The target, a 2,4'-dihydroxyacetophenone dioxygenase family protein from Cupriavidus: MQVYSRKFHNPRGVQAAVNPLPPDARPDIFFGNLTDIDDIRWISQADGVSFLPLCLGVTQGYYVNLLRVRKSGVLSCHKHFGAVHAVVLKGRWFYLEHEEMYTEGSFIMEPPGETHTLVVPDDVPEMVTWFHAMAGYIYLEDGNIIGHEDVFTKLNAARRHYEENGLDQRDLDKLIR

The starting 79-residue minibinder: LSPEEKEFVLEMAKDMVGIDDKEEFKEAIRKKFLFESEKKFGRKLTADEIYEISKAFYALLREFREKEGLDPYISFQSQ

Backbone model:
């Protein structure tokens, strides 16, 4: 019996090697290359805005997706109710309410309750950003709620898109956690 | 920046120098860029114009806040 004790002692003799995951545990999700995903897999969210789901946490109420924007200018204002993490993969963009320009390789953390207006510079034909979002967000117009997004709106949109395009629903089922 | 853009930046920094509340500051930003700018310039600003004006605004805001004895760097959560 080999005890793994480099960082933590094991006062009760339980070893990681003899405590396998039960069969109920869901497997890893893997994408080999996020920059080479077939265009048909992207789901339209709005004019010039698409998402690509990576993980749909339907029990805990989160989602991980790529957002792709192929239009410039001021986009919709929205408010998140959970924390958001982002990494910019391609292009650049900024929030109207902040000074920083987010460029390829930028990491952003947004605490819950933030209201932001996304802006894409005129010379950026496409931006792609990886997002991990807790809970969801509402769209605001003049202080009024005009819509929302959460893991279920994204899953429903993805299922409709897959049905309409003859894509295998099992590919989406693999992303549900 | 054009002379009109410089005037807009100056007015914006003067109007906003005393704002320390995060939501009030963000709402003021949206009002300036999405409503007041259109009235001032007679058209919607482009994304590039918004960015250049914003950079100039933050630089001037830091100057104005320092002159007022305030932290020149706004903490959006310090209220």
């Amino acid at each position: 019996m080999q005890v793994y004790s480099r960082k933590f002692h094991n006062p009760r003799g339980v070893q990681a090697a003899v405590n396998p995951l039960p069969p109920d545990a869901r497997p890893d999700i893997f994408f080999g290359n996020l920059t080479d995903i077939d265009d048909i897999r992207w789901i339209s969210q709005a004019d010039g805005v698409s998402f690509l789901p990576l993980c749909l946490g339907v029990t805990q109420g989160y989602y991980v997706n790529l957002l792709r924007v192929r239009k410039s200018g001021v986009l919709s204002c929205h408010k998140h109710f959970g924390a958001v993490h982002a990494v910019v993969l391609k292009g650049r963009w900024f929030y109207l309410e902040h000074e920083e320009m987010y460029t390829e390789g930028s990491f952003i953390m947004e605490p819950p309750g933030e209201t932001h207006t996304l802006v894409v510079p005129d010379d950026v034909p496409e931006m792609v950003t990886w997002f991990h979002a807790m809970a969801g967000y509402i769209y605001l117009e003049d202080g009024n709620i005009i819509g929302h997004e959460d893991v279920f709106t994204k899953l429903n949109a993805a299922r409709r898109h897959y049905e309409e395009n003859g894509l295998d629903q099992r590919d989406l089922d693999k992303l549900i956690r | 920046l054009s002379p009109e853009e410089k005037e807009f930046v100056l007015e914006m920094a003067k109007d906003m120098v005393g704002i320390d509340d995060k939501e009030e500051f963000k709402e003021a930003i949206r009002k300036k860029f999405l409503f007041e700018s259109e009235k001032k310039f007679g058209r919607k600003l482009t994304a590039d114009e918004i960015y250049e004006i914003s950079k100039a605004f933050y630089a001037l805001l830091r100057e104005f806040r320092e002159k007022e004895g305030l932290d020149p760097y706004i903490s959006f959560q310090s209220q």

The site centred on target residues F94 to M101, where hydrophobic F94 and L96 lie beside acidic E97 and E99. Binder helix 2 covered target L96 and reached E97 and E114, while helix 3 ran from target P121 and D122 across F94 to E99. All structures and outcomes here were computed by evaluating modelled interfaces, and none was measured.

In the first step, the complex bearing E23→K/R30→V was likely far looser than the starting one. No reliable pose emerged. Binder E23 had only grazed the target, but R30 had packed on target C77 and E97 and formed a salt bridge with the latter, which valine cannot do.

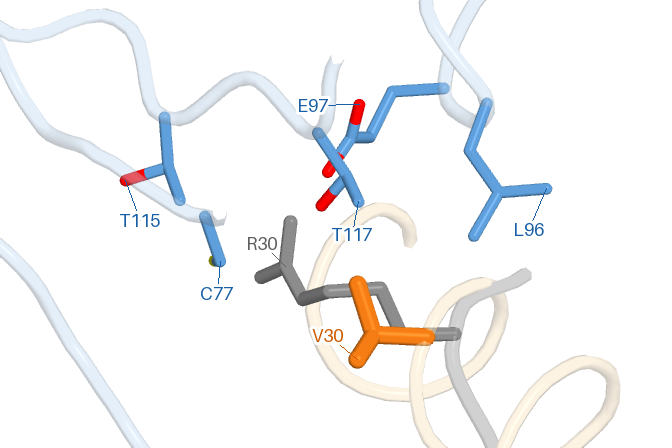
R30→V near target C77, E97 and T115, with the old side chain in gray, the new one in orange and target residues in blue. The close-ups each come from a single predicted structure, whose polar contacts are dashed; the text follows the consensus of the predictions, so the two can differ.

Swapped into the starting design, R30→I/Y58→W impaired predicted binding. Isoleucine gave up the salt bridge and only brushed the target. Tryptophan packed on target E97, H98 and E99 but lacked tyrosine's hydrogen bond to the E97 backbone. The extra hydrophobic surface apparently did not repay two lost polar interactions.

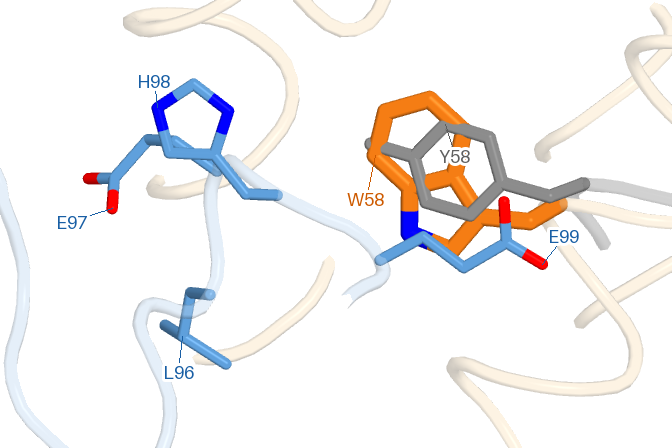
Y58→W beside target E97, H98 and E99.

Y51→W/Y58→R seemed favorable to binding in the model, and the pair was carried forward. The larger ring at binder position 51 kept target F94 and M101 and also reached E99 and E100. R58 retained the hydrogen bond to the target's E97 backbone and packed on E99, bringing positive charge to an acidic patch. Binder R30 also gained a hydrogen bond to the backbone of target T115. Either mutation could have driven the gain.

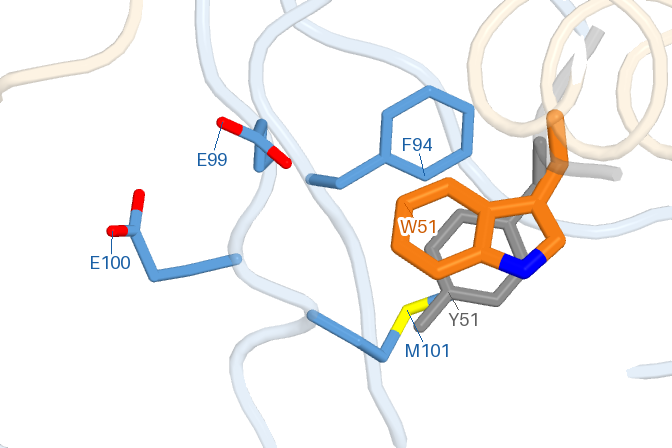
Y51→W among target F94, E99, E100 and M101.

What A47→M/I50→Q/Q79→L produced was much weaker predicted binding than the running best, with no dependable pose. Binder A47 had sat against target P121, its backbone bonded to D122, so methionine may have been too bulky. Glutamine put a polar group where I50 had covered target F94. Binder Q79 had been marginal.

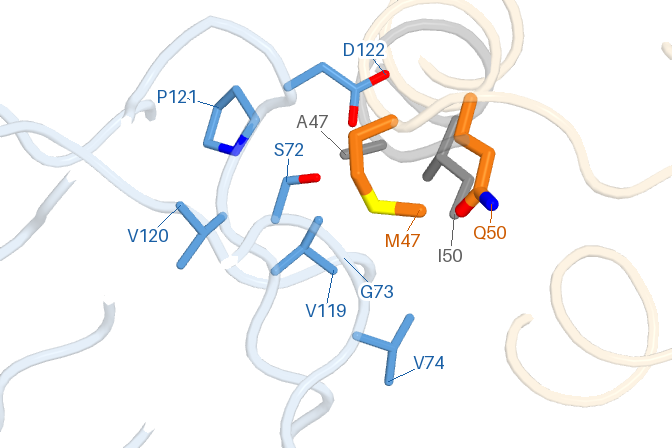
A47→M and I50→Q near target V119, P121 and D122.

Applied to the running best, E23→K/F33→Q/A47→K/R62→K strongly disfavored modelled binding. The binder could not be placed with confidence. Lysine at 23 might have relieved repulsion from target E114, but the set also removed the F33 ring from target L96, enlarged position 47 and shortened the side chain paired with target E99.

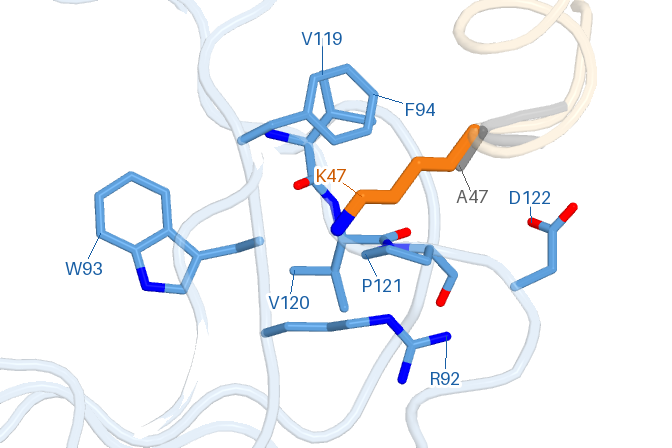
A47→K near target V119, P121 and D122, with the variant laid onto the earlier design's pose.

Predicted binding with F33→R/D48→E/R58→K/F76→W worsened sharply. The pose was too uncertain to read. Arginine replaced a hydrophobic partner of target L96, glutamate kept a negative charge near target D122 and D123, and lysine offered fewer hydrogen-bonding options than R58. Binder F76 had made no steady contact.

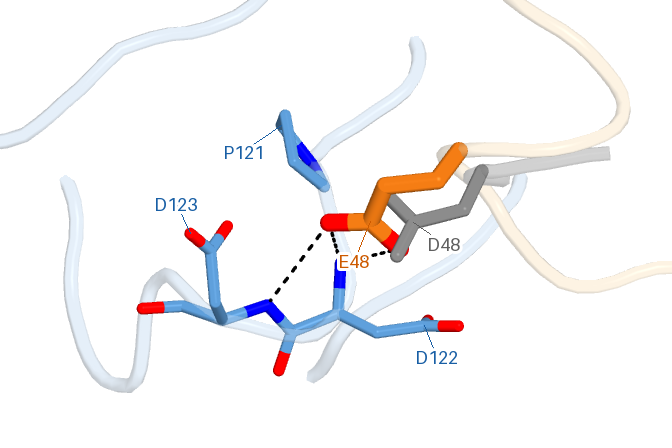
D48→E beside target P121, D122 and D123.

The complex bearing R30→S/D48→F/I50→L was likely far looser than with the running best. Serine touched only target C77, giving up the bonds to E97 and T115. F48 kept just a bond from its backbone to target D122, and binder T46 lost its own bond there. L50 packed on target L96 and V119 instead of F94. Both ends of the interface thus lost polar anchors, which plausibly explains the drop.

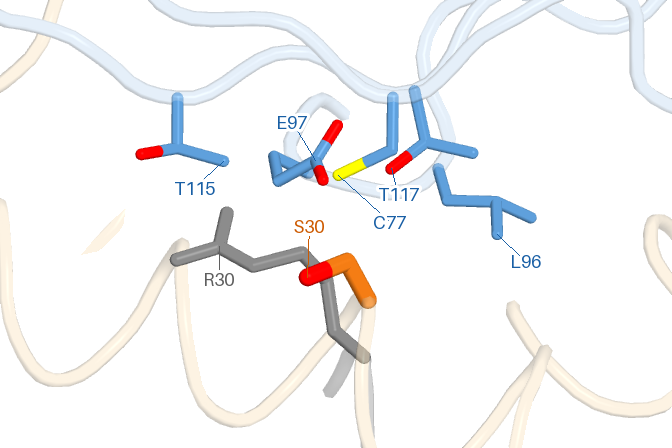
R30→S near target C77, E97 and T115.

Swapped into the running best, R30→H/F76→A was predicted to impair binding. Histidine hydrogen-bonded to target E97 and T117, but the salt bridge and the bond to the T115 backbone were gone. Position 76 had no steady contact before or after, so the likelier cause was that a short, mostly neutral ring substituted poorly for arginine.

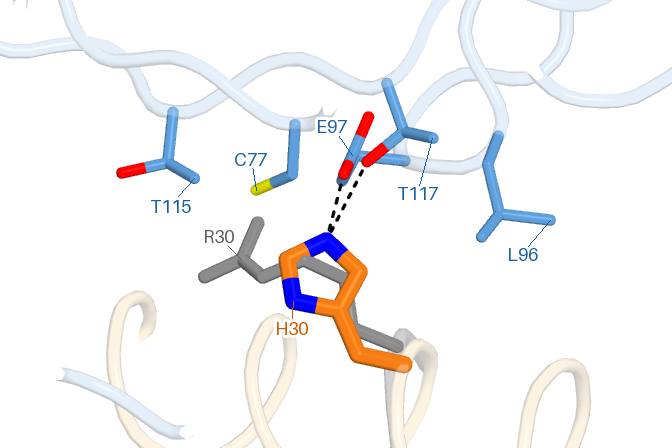
R30→H near target C77, E97 and T117.

A47→G/D48→N/Q77→S appeared favorable to modelled binding and became the running best. Glycine kept the backbone bond to target D122. Asparagine packed on target P121 and D122 and still bonded to the D122 backbone, without aspartate's repulsion from D122 and D123. Binder S77 only skimmed target H98 to E100, and binder K22 lost its salt bridge to target E114. Relief of like charges is an attractive explanation, though no mutation was tested alone.

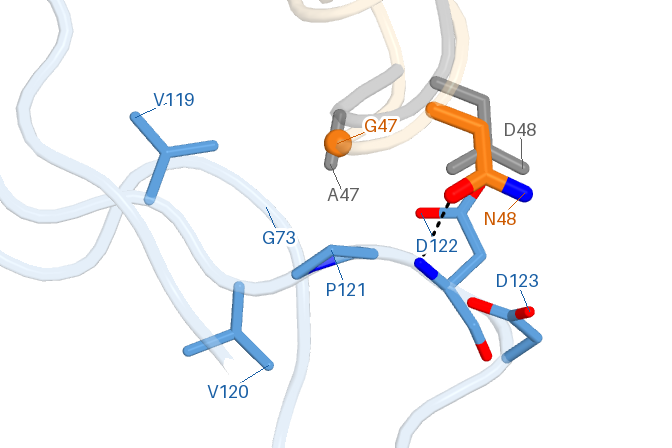
A47→G and D48→N against target P121, D122 and D123.

What I29→L/S54→A/E63→K/S75→V produced was tighter predicted binding, and all four were kept. The contacts do not explain this. Leucine packed on target L96 as isoleucine had, and the other three positions made no steady contact. Binder L34 even lost target L96, and the R58 hydrogen bond moved from the target's E97 backbone to that of L96. Leucine and alanine both suit helices, so the benefit may have lain within the binder.

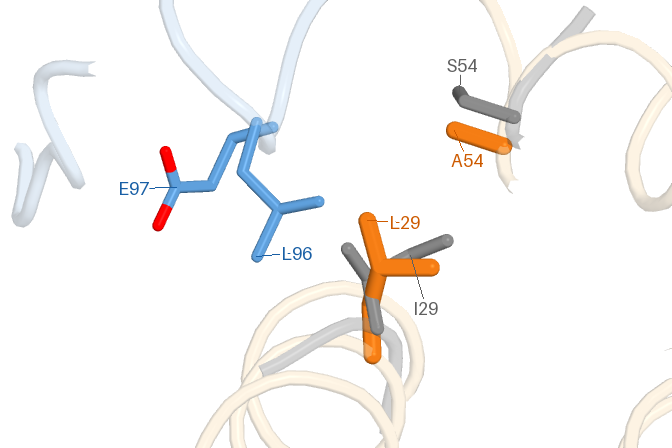
I29→L and S54→A near target L96 and E97.

Applied to the running best, R30→E/L34→H/R62→M/Q79→V heavily disfavored predicted binding. E30 set a negative charge against target E97, and M62 lost the salt bridge to target E99. H34 exchanged target V74 for C77 and hydrogen-bonded to T117, while V79 made no steady contact. Removing two arginines from an acidic surface probably outweighed that new bond.

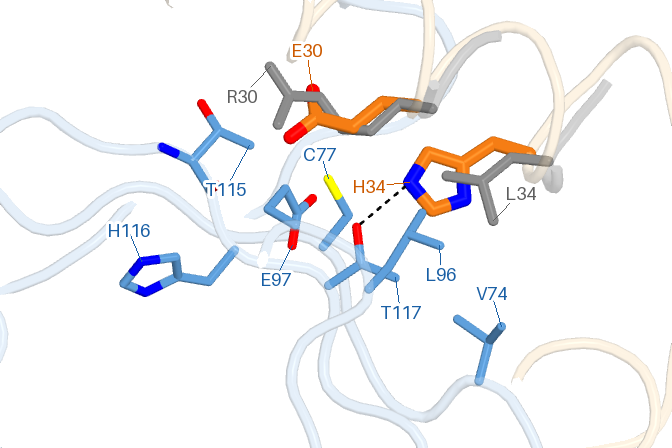
R30→E and L34→H near target V74, C77, E97 and T117.

Modelled binding with R30→H/G47→F/R62→Y/F76→R worsened greatly. No trustworthy pose was found. The same two arginines were removed, a ring was introduced where the binder backbone met target D122, and F76, which now packed on target E99, was replaced.

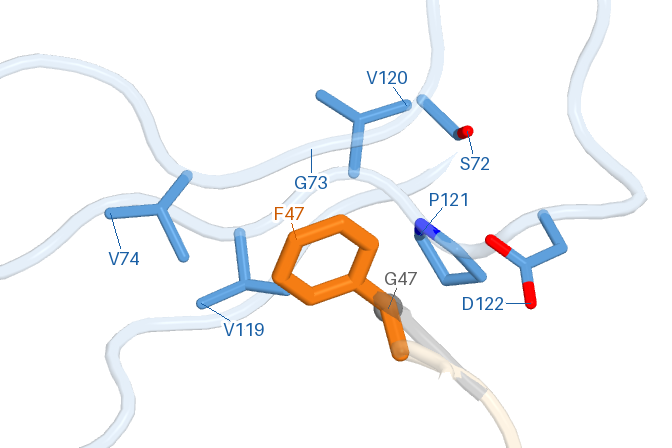
G47→F near target V119, P121 and D122.

The complex bearing F76→S/Q79→N was likely about as tight as with the running best, which stayed in place. Serine barely reached target E99, where phenylalanine had packed, and position 79 lost a glancing contact with target E100. These two tail side chains seemed to contribute little.

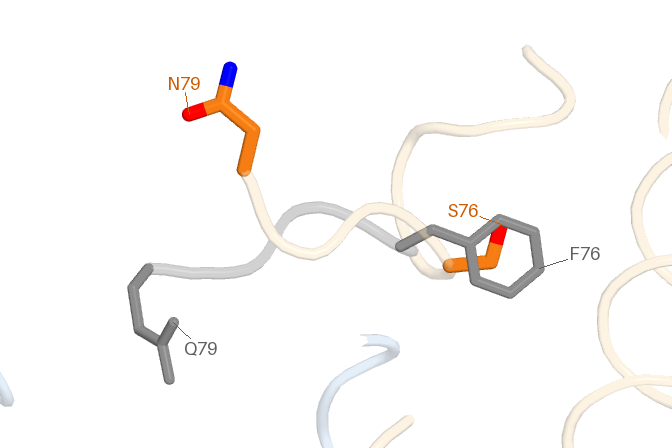
Q79→N and F76→S, with the old binder laid onto the new pose and no target residue close enough to be drawn.

Swapped into the running best, K26→Y/L29→E/F33→R/R58→K severely impaired predicted binding. The model gave no convincing placement. Tyrosine could not replace the salt bridge from K26 to target E114, and two hydrophobic partners of target L96 became charged, either of which could have been costly. R58 was shortened as well.

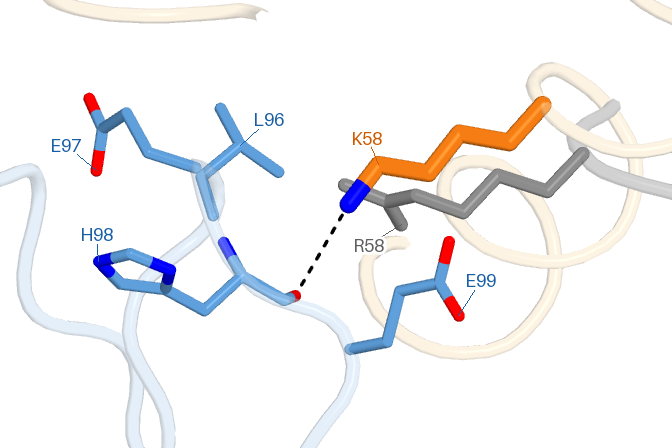
R58→K beside target L96, E97 and E99.

R30→Y/F33→L/R58→V/Q79→L seemed highly unfavorable to binding in the model. The pose was again unresolved. Leucine kept binder position 33 hydrophobic, but tyrosine and valine removed the arginines that had engaged target E97 and E99 and the backbones of T115 and L96, a plausible source of the loss.

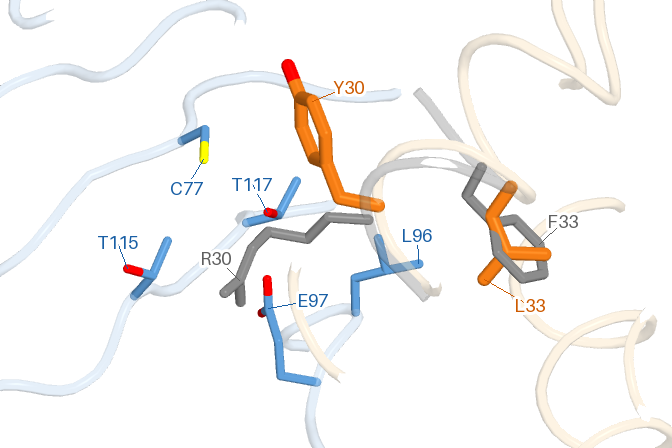
R30→Y and F33→L near target L96, E97 and T115.

What F35→K/G47→K/Q79→M produced was far weaker predicted binding. K35 turned packing on target D142 into a salt bridge, and K47 kept its backbone bond while packing on target G73 and V119 through D122. M79 made no steady contact, and binder L34 lost target T117. The added contacts do not account for the result, although lysine at 47 may have been crowded or poorly solvated.

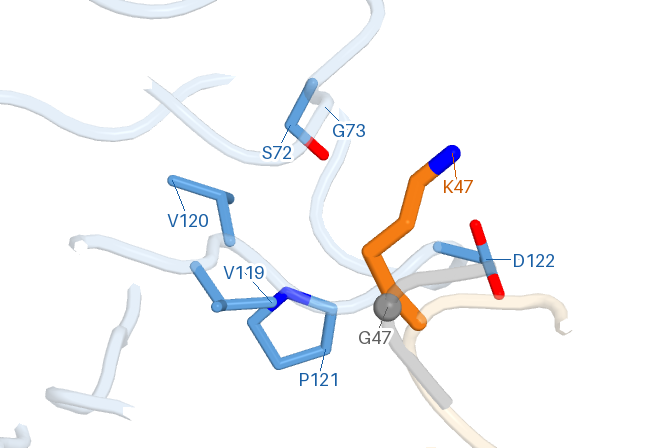
G47→K against target G73, V119, V120, P121 and D122.

Applied to the running best, G47→Y/W51→I/S78→T/Q79→F strongly disfavored modelled binding. No pose could be trusted. Position 47 again gained bulk, and isoleucine was unlikely to span target F94 to M101 as W51 had. Binder S78 had hydrogen-bonded to target E100, which Q79 had only grazed.

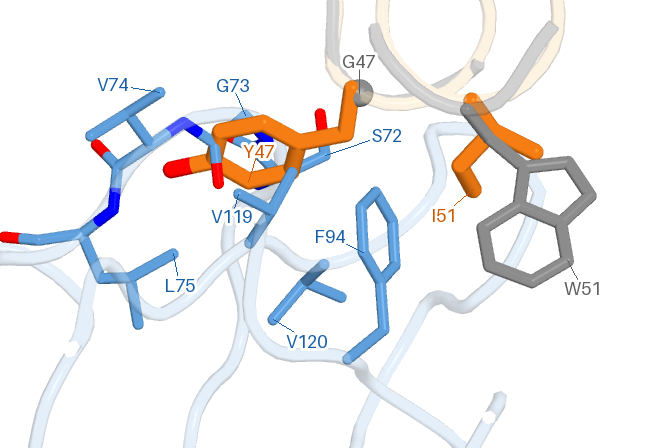
G47→Y and W51→I near target G73, F94 and V119, with the variant laid onto the earlier design's pose.

The best design overall came from the tenth step and carried I29→L/A47→G/D48→N/Y51→W/S54→A/Y58→R/E63→K/S75→V/Q77→S. It was predicted to bind far better than the start, with a confidently modelled interface.

Its sequence: LSPEEKEFVLEMAKDMVGIDDKEEFKEALRKKFLFESEKKFGRKLTGNEIWEIAKAFRALLRKFREKEGLDPYIVFSSQ

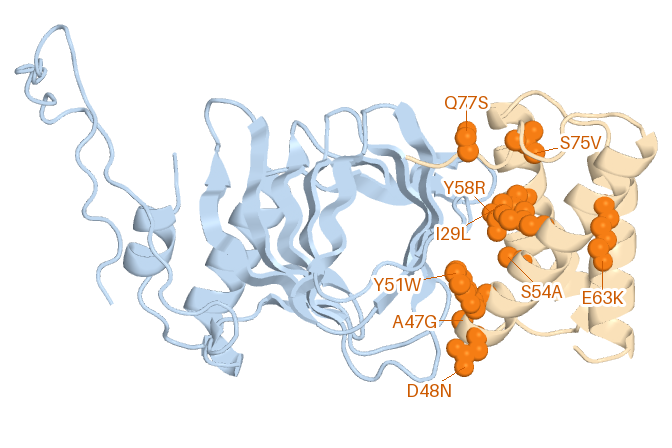
The whole final complex, with the target in pale blue, the binder in pale orange and the side chains that differ from the start as orange spheres.

Mutations always came in groups, so the preference at any one position is an inference. The predictions favor a hydrophobic centre, with binder L29 and F33 on target L96, I50 on F94, and a broad tryptophan at 51 reaching from F94 to M101. Around it they favor positive side chains facing the target's glutamates: binder K26 at E114, R30 at E97, and R58 and R62 at E99. R30 had the strongest support, since every variant that replaced it fared worse. At target D122, they favor a tiny residue at binder position 47 and neutral, hydrogen-bonding asparagine at 48, while tail positions 76 and 79 look more forgiving. They argue against bulk at 47, polar or charged side chains over target F94 and L96, and acidic ones facing target E97 or D122.